Scientist: The target is an HPt domain-containing protein from Gammaproteobacteria.

Target sequence: MSQTAMDAGAFAEMKELMGSSFIEIITMCLQNLPEQLIQVEAAIKSQDADALFNVAHKMKSSCGSIGAFGLAKKIEVIELIGRDGTTNVSEQAYEELLSSATQVISILTAELATDGT

Starting binder sequence: MSKKKAERYVKLIIELIDAIEAYFGSDDDDEGKQFFDILAEVLKKGGIEERFKALRKALEKKDNPSDKKKFLKELRKFKKELKEFMKKEK

In silico complex, binder last:
Amino acid sequence: MSQTAMDAGAFAEMKELMGSSFIEIITMCLQNLPEQLIQVEAAIKSQDADALFNVAHKMKSSCGSIGAFGLAKKIEVIELIGRDGTTNVSEQAYEELLSSATQVISILTAELATDGT
Amino acid sequence: MSKKKAERYVKLIIELIDAIEAYFGSDDDDEGKQFFDILAEVLKKGGIEERFKALRKALEKKDNPSDKKKFLKELRKFKKELKEFMKKEK
């Protein structure tokens, strides 16, 4: 059974706490996530463990700030592999990362489409 | 602000600091600055800025981080102070 990529309660709490700043942070996450996924793939393909760790570390921190805890857990798997000095990311771990990230992107896109007040 | 809401604000601030550290540590200065600008705004809107005015000033002076090691050291010190503040508020 797959984990939910976004903790809906935490997401709502962050939205309440941040007020107008919430739009800014989710916009930045939407701008960065697709590029960071490309960087993950490139790091795996080039067998660059330091690059893998660095991009995963950035992704994990920004996802935590918006309540995307399920995605952050998938990112942490990638981060730890890179920290250990390898790029031995299983196809399953990579596919789970992509699936979870797609869910978050969809949620953030929907939030930006409805938030104008 | 309730104690529970204040704890959430401090946790959010720590997450933003971690992101700033990660992006500047990777020489992604543009993105690091974006997170830093958001941190400054969150501090202002949450009312926490008044409690940490001196530290906010220090963070504003790092908008040209040619000495990133020194900037990151000050940022880590600020994070430690936030964690100590949370212990005192229990």

Colleague: All structures and binding outcomes here are computed, not measured.

Scientist: Do D28N, in a binder loop, and E31K, in helix 2, damage predicted binding?

Colleague: They do, so both are dropped. Binder Asp28 forms a salt bridge with target Lys58, and binder Glu31 grazes target Met28 and Asn32. The variant cannot be placed reliably. Neutral asparagine cannot keep that bridge, but either replacement could be responsible.

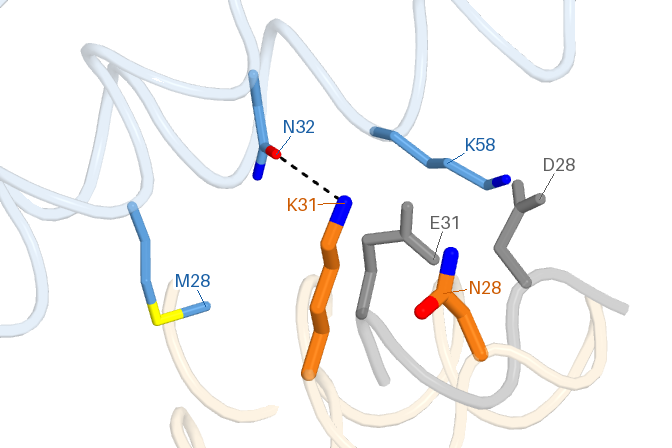
D28N and E31K near target Met28, Asn32 and Lys58, with old side chains gray, new ones orange and target residues blue. Each close-up shows one of several predicted models, with close polar atoms joined by dashes; a bond that most other predictions lack is treated as absent in the text.

Scientist: Is L12K, in helix 1, predicted to bind more strongly or more weakly than the working design?

Colleague: More weakly, so leucine stays. It rests against target Met14, Met18 and Ser65, while the lysine variant finds no dependable pose. A charge probably suits this greasy patch poorly.

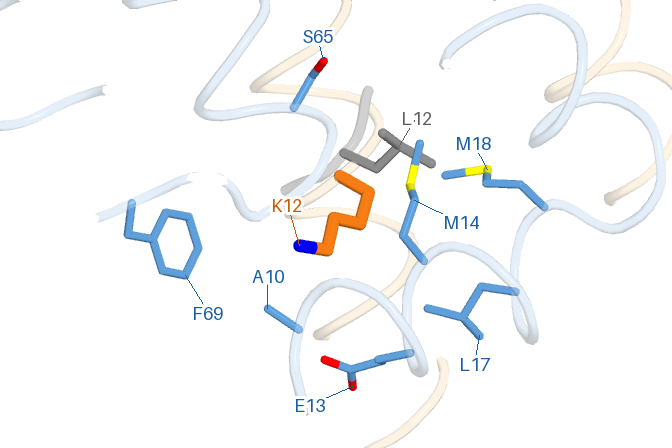
L12K near target Met14, Met18 and Ser65.

Scientist: With K45R in helix 2 and K57E in helix 3, does the binder lose predicted affinity?

Colleague: No, it gains, and both enter the working design. Binder Lys45 only brushes the target, whereas arginine hydrogen-bonds to the backbone of target Glu16 and Leu17 and lies against Met18. Binder position 57 has no steady contact either way, so arginine is the likelier, though unproven, cause.

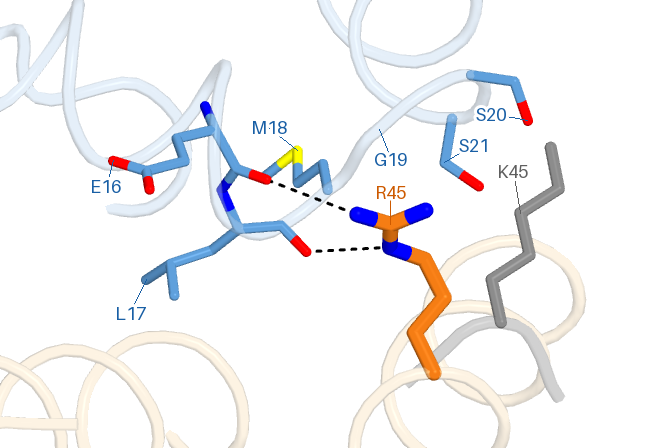
K45R near target Glu16, Leu17 and Met18.

Scientist: Does Y23H, in helix 1, harm modelled binding?

Colleague: It does, and we keep tyrosine, which hydrogen-bonds to target Gln36 and leans on Lys58. With histidine, the binder's placement is uncertain. The shorter side chain may be unable to serve both partners.

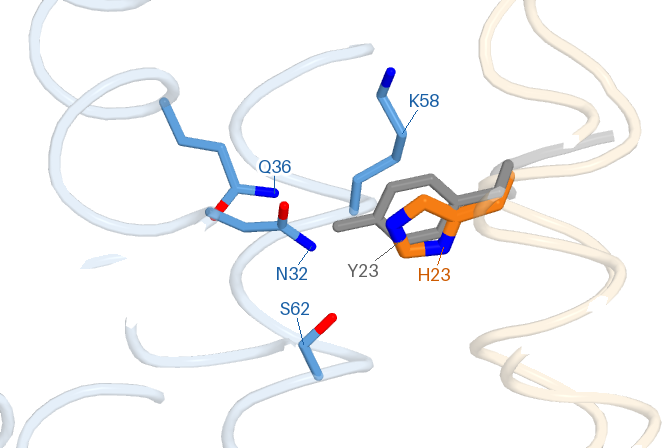
Y23H near target Gln36 and Lys58.

Scientist: Is E15Q, also in helix 1, a stronger or weaker binder in the predictions?

Colleague: Neither, so it is not adopted. Both side chains sit against target Gly64 and Ser65, suggesting that the negative charge is dispensable.

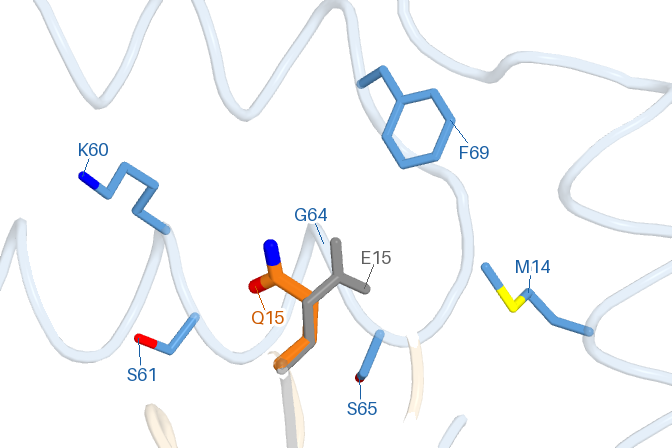
E15Q near target Gly64 and Ser65.

Scientist: Does F35Y, in helix 2, cost predicted affinity?

Colleague: No, affinity rises, and it joins the working design. Phenylalanine touches target Ile25, Met28 and Ser62. Tyrosine keeps the ring against the two hydrophobic residues and adds a hydrogen bond to Ser62, which plausibly explains the gain.

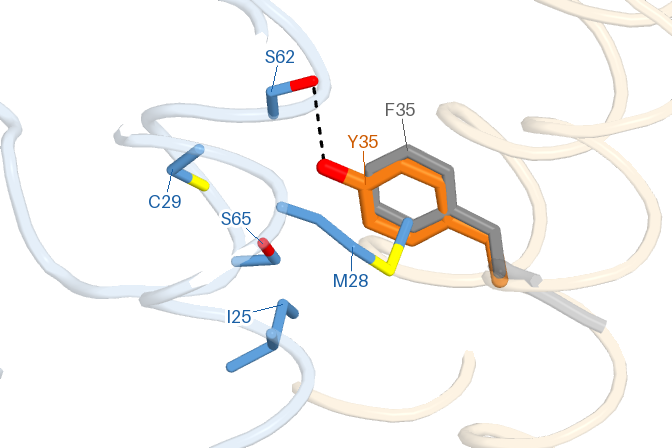
F35Y near target Ile25, Met28 and Ser62.

Scientist: The next step combines A22G in helix 1, D28N and R45V. Is predicted binding damaged?

Colleague: Severely, and no credible pose emerges, so all are discarded. Binder Ala22 normally meets target His57 and Lys58. Glycine may loosen the helix, asparagine gives up the salt bridge, and valine cannot reproduce arginine's side-chain hydrogen bonds. Their shares cannot be separated.

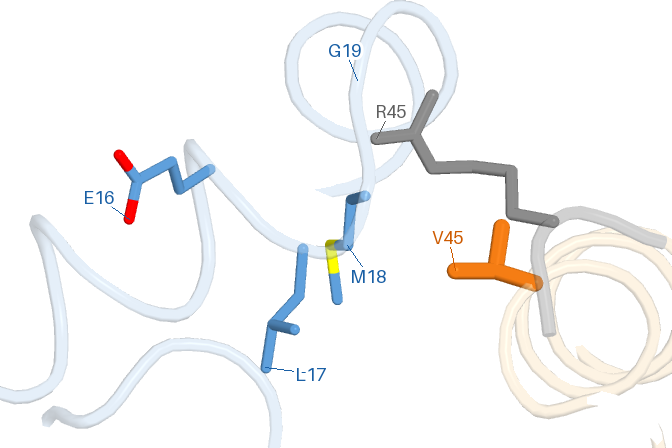
R45V near target Glu16, Leu17 and Met18.

Scientist: Do L12T, E31Q and I38L, the last in helix 2, make a stronger or weaker predicted binder?

Colleague: A much weaker one, so none is kept. Binder Thr12 retains target Met14 and Leu17 but loses Met18. Binder Gln31 gains a hydrogen bond to target Asn32, and binder Leu38 touches target Ser21 and Ile25 as isoleucine does. These modest shifts don't explain so large a drop.

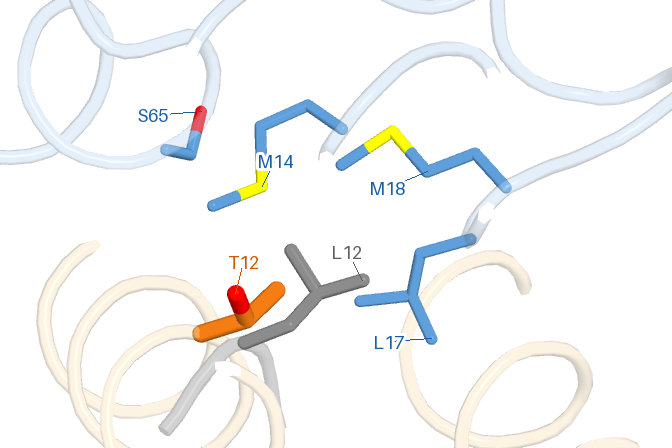
L12T near target Met14, Leu17 and Met18.

Scientist: Is predicted affinity lost with Y9F, in helix 1, plus E31D?

Colleague: Yes, and the working design stands. Before and after, binder position 9 skims target Leu17, and position 31 skims target Met28 and Asn32. The contacts reveal no cause.

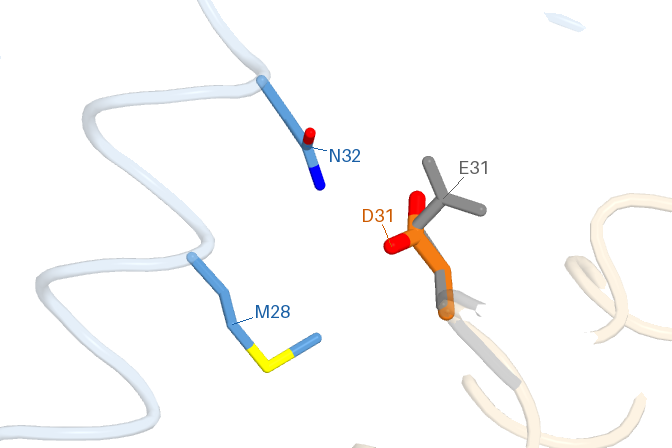
E31D near target Met28 and Asn32.

Scientist: Does A19P, in helix 1, hurt computed binding?

Colleague: It doesn't; binding is stable, and alanine stays. Proline often disrupts helices, yet here it sits on target Ser61 as alanine does. Contacts gained elsewhere with target Met18 may offset those lost with Ser21, His57 and Ser65.

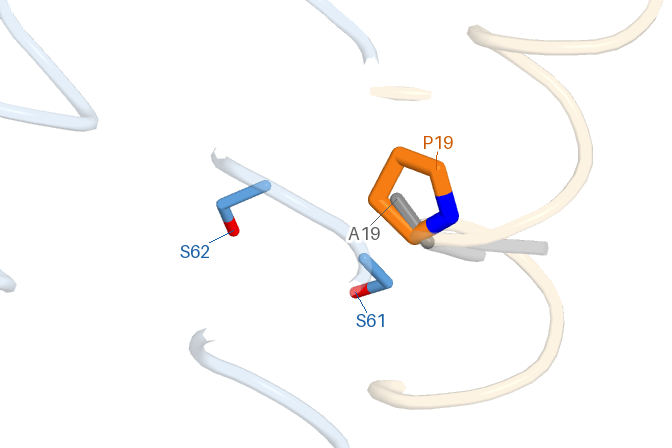
A19P near target Ser61 and Ser62.

Scientist: With E15K and S26N, both in helix 1, is the predicted binder stronger or weaker?

Colleague: Stronger, and both carry forward. Binder Lys15 keeps target Gly64 and trades Ser65 for Met14, which its long aliphatic stem could suit. Binder Asn26 keeps serine's contact with target Lys58 and adds a hydrogen bond to Asn54. Binder Ile38 also reaches target Met28. Either replacement could be the source of the gain.

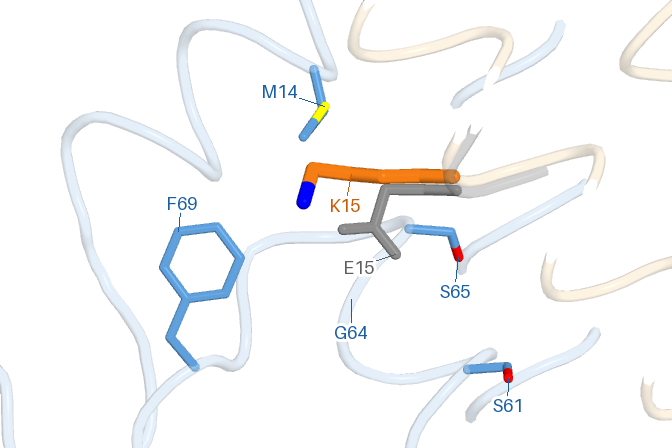
E15K near target Met14, Gly64 and Ser65.

Scientist: Does A19P together with its neighbor I20T lose predicted affinity?

Colleague: No, it gains, and the working design takes both. Binder Pro19 now touches target Ser65 as well as Ser61, while position 20 makes no steady contact with either side chain. Elsewhere, binder Leu16 meets target Met18 and binder Ile38 leaves target Met28. Proline alone was neutral earlier, so threonine or the intervening replacements may matter.

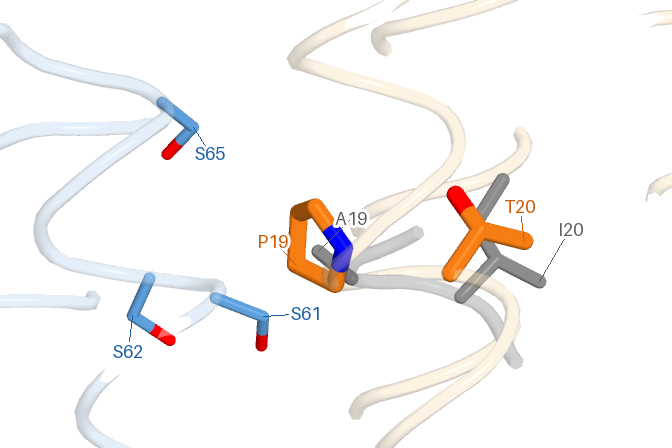
A19P and I20T near target Ser61, Ser62 and Ser65.

Scientist: Do R8Y, A22Q and Y23L, all in helix 1, damage modelled binding?

Colleague: Badly, leaving no trustworthy pose, so we keep the originals. Binder Arg8 forms salt bridges with target Glu13 and Glu16. Binder Ala22 and Tyr23 lie against target Lys58, with the tyrosine hydrogen-bonding to Gln36 and Ser62. Losing the charge and that hydroxyl could both hurt, and glutamine may crowd alanine's spot.

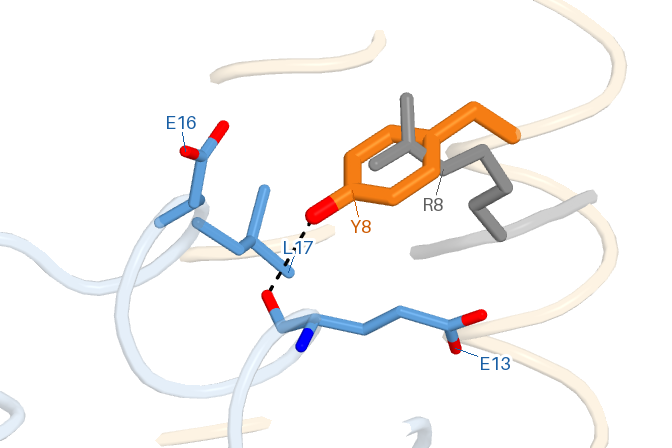
R8Y near target Glu13, Glu16 and Leu17.

Scientist: Do L12A, I13A and I38A give a stronger or weaker predicted binder?

Colleague: A stronger one, and all three are adopted. Binder Ala12 keeps target Met14 and Leu17 but not Met18, Ala38 keeps target Ile25 but not Glu24, and position 13 in helix 1 still has no steady contact. Binder Tyr9 loses a hydrogen bond to the target backbone, and Arg45 loses target Met18. However, binder Leu16, Glu31 and Tyr35 gain packing with target Met14, Met28 and Ser62, respectively. Smaller side chains may let the helices settle better, though no single replacement can be credited.

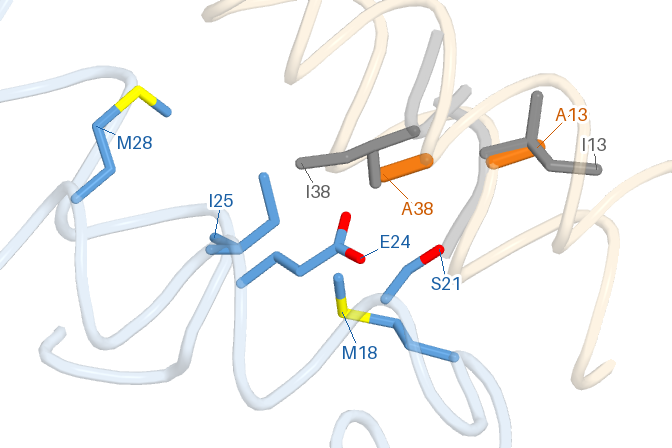
I38A and I13A, with target Glu24, Ile25 and Met28.

Scientist: Does Y9F with K79R, in helix 4, lose computed affinity?

Colleague: No, affinity is preserved, and the working design is unchanged. Either ring at binder position 9 rests on target Leu17, and position 79 has no steady contact before or after. The hydroxyl looks dispensable, hinting that E31D caused the earlier loss, albeit in a different background.

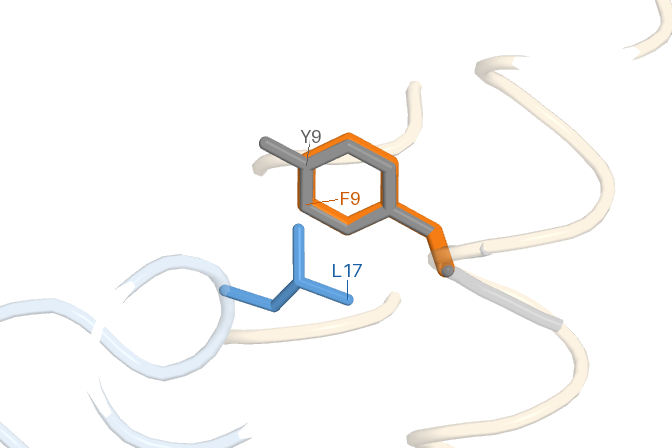
Y9F near target Leu17.

Scientist: Do Y9M and P19N impair predicted binding?

Colleague: Greatly, so neither stays. Binder Met9 still touches target Leu17. Binder Asn19 keeps target Ser61 and hydrogen-bonds to Ser65 and the Ser62 backbone, but binder Lys15 and Leu16 both lose target Met14. The new bonds may not repay the lost packing, or the ring at position 9 may matter.

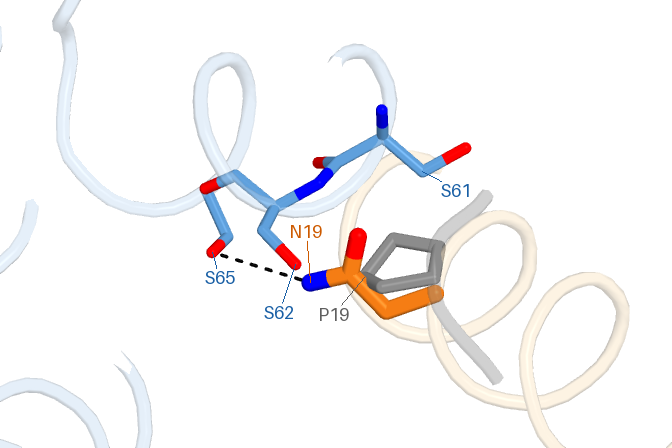
P19N near target Ser61, Ser62 and Ser65.

Scientist: With K15F, P19R and, in helix 2, E41W, is the predicted binder stronger or weaker?

Colleague: Far weaker, with no reliable placement, so all are rejected. Binder Lys15 normally contacts target Met14 and Phe69, Pro19 sits on target Ser61 and Ser65, and Glu41 grazes target Met18 and Ser21. The bulkier side chains may not fit, particularly arginine in proline's place, but this step cannot isolate a cause.

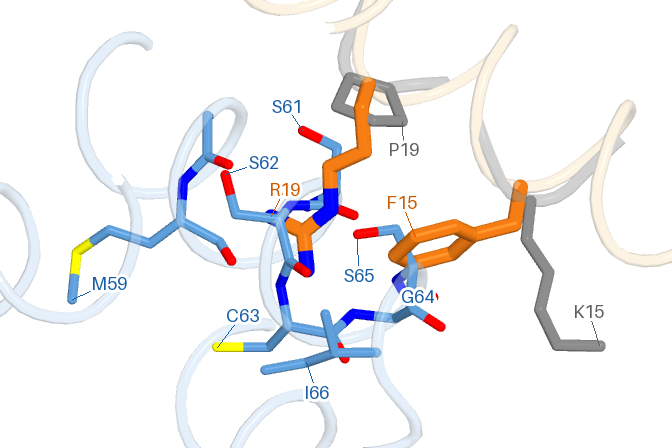
K15F and P19R, laid onto the earlier design's pose, near target Ser61, Ser62 and Ser65.

Scientist: Which design is best overall?

Colleague: The working design, carrying L12A, I13A, E15K, A19P, I20T, S26N, F35Y, I38A, K45R and K57E. Its interface is confidently modelled, and its predicted binding is far better than the starting design's.

Final sequence: MSKKKAERYVKAAIKLIDPTEAYFGNDDDDEGKQYFDALAEVLKRGGIEERFKALREALEKKDNPSDKKKFLKELRKFKKELKEFMKKEK

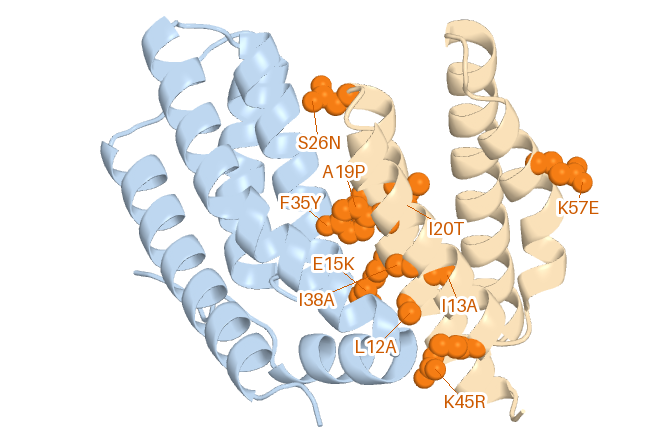
The whole final complex, with the target pale blue, the binder pale orange and side chains that differ from the start as orange spheres.

Scientist: What does this target want from a binder?

Colleague: The predictions favor hydrophobic cover from helices 1 and 2, with polar anchors around it. Binder Tyr9, Ala12, Leu16, Val42 and Lys15 cover target Met14, Leu17 and Met18, while Tyr35 and Ala38 meet target Ile25. The best design is compact at binder positions 12, 19, 22 and 38.

Tyrosine is favored at binder positions 23 and 35, combining ring packing with hydrogen bonds to target Gln36 and Ser62. Binder Arg8 pairs with target Glu13 and Glu16, Asp28 pairs with target Lys58, and Arg45 grips the target backbone, although those three are only ever changed alongside others.

The predictions argue against lysine at binder position 12 and histidine at 23 and, less certainly, against larger polar residues at 19, changing Glu31 or removing the charged anchors. An added hydrogen bond does not guarantee better predicted binding, especially when hydrophobic packing is lost with it.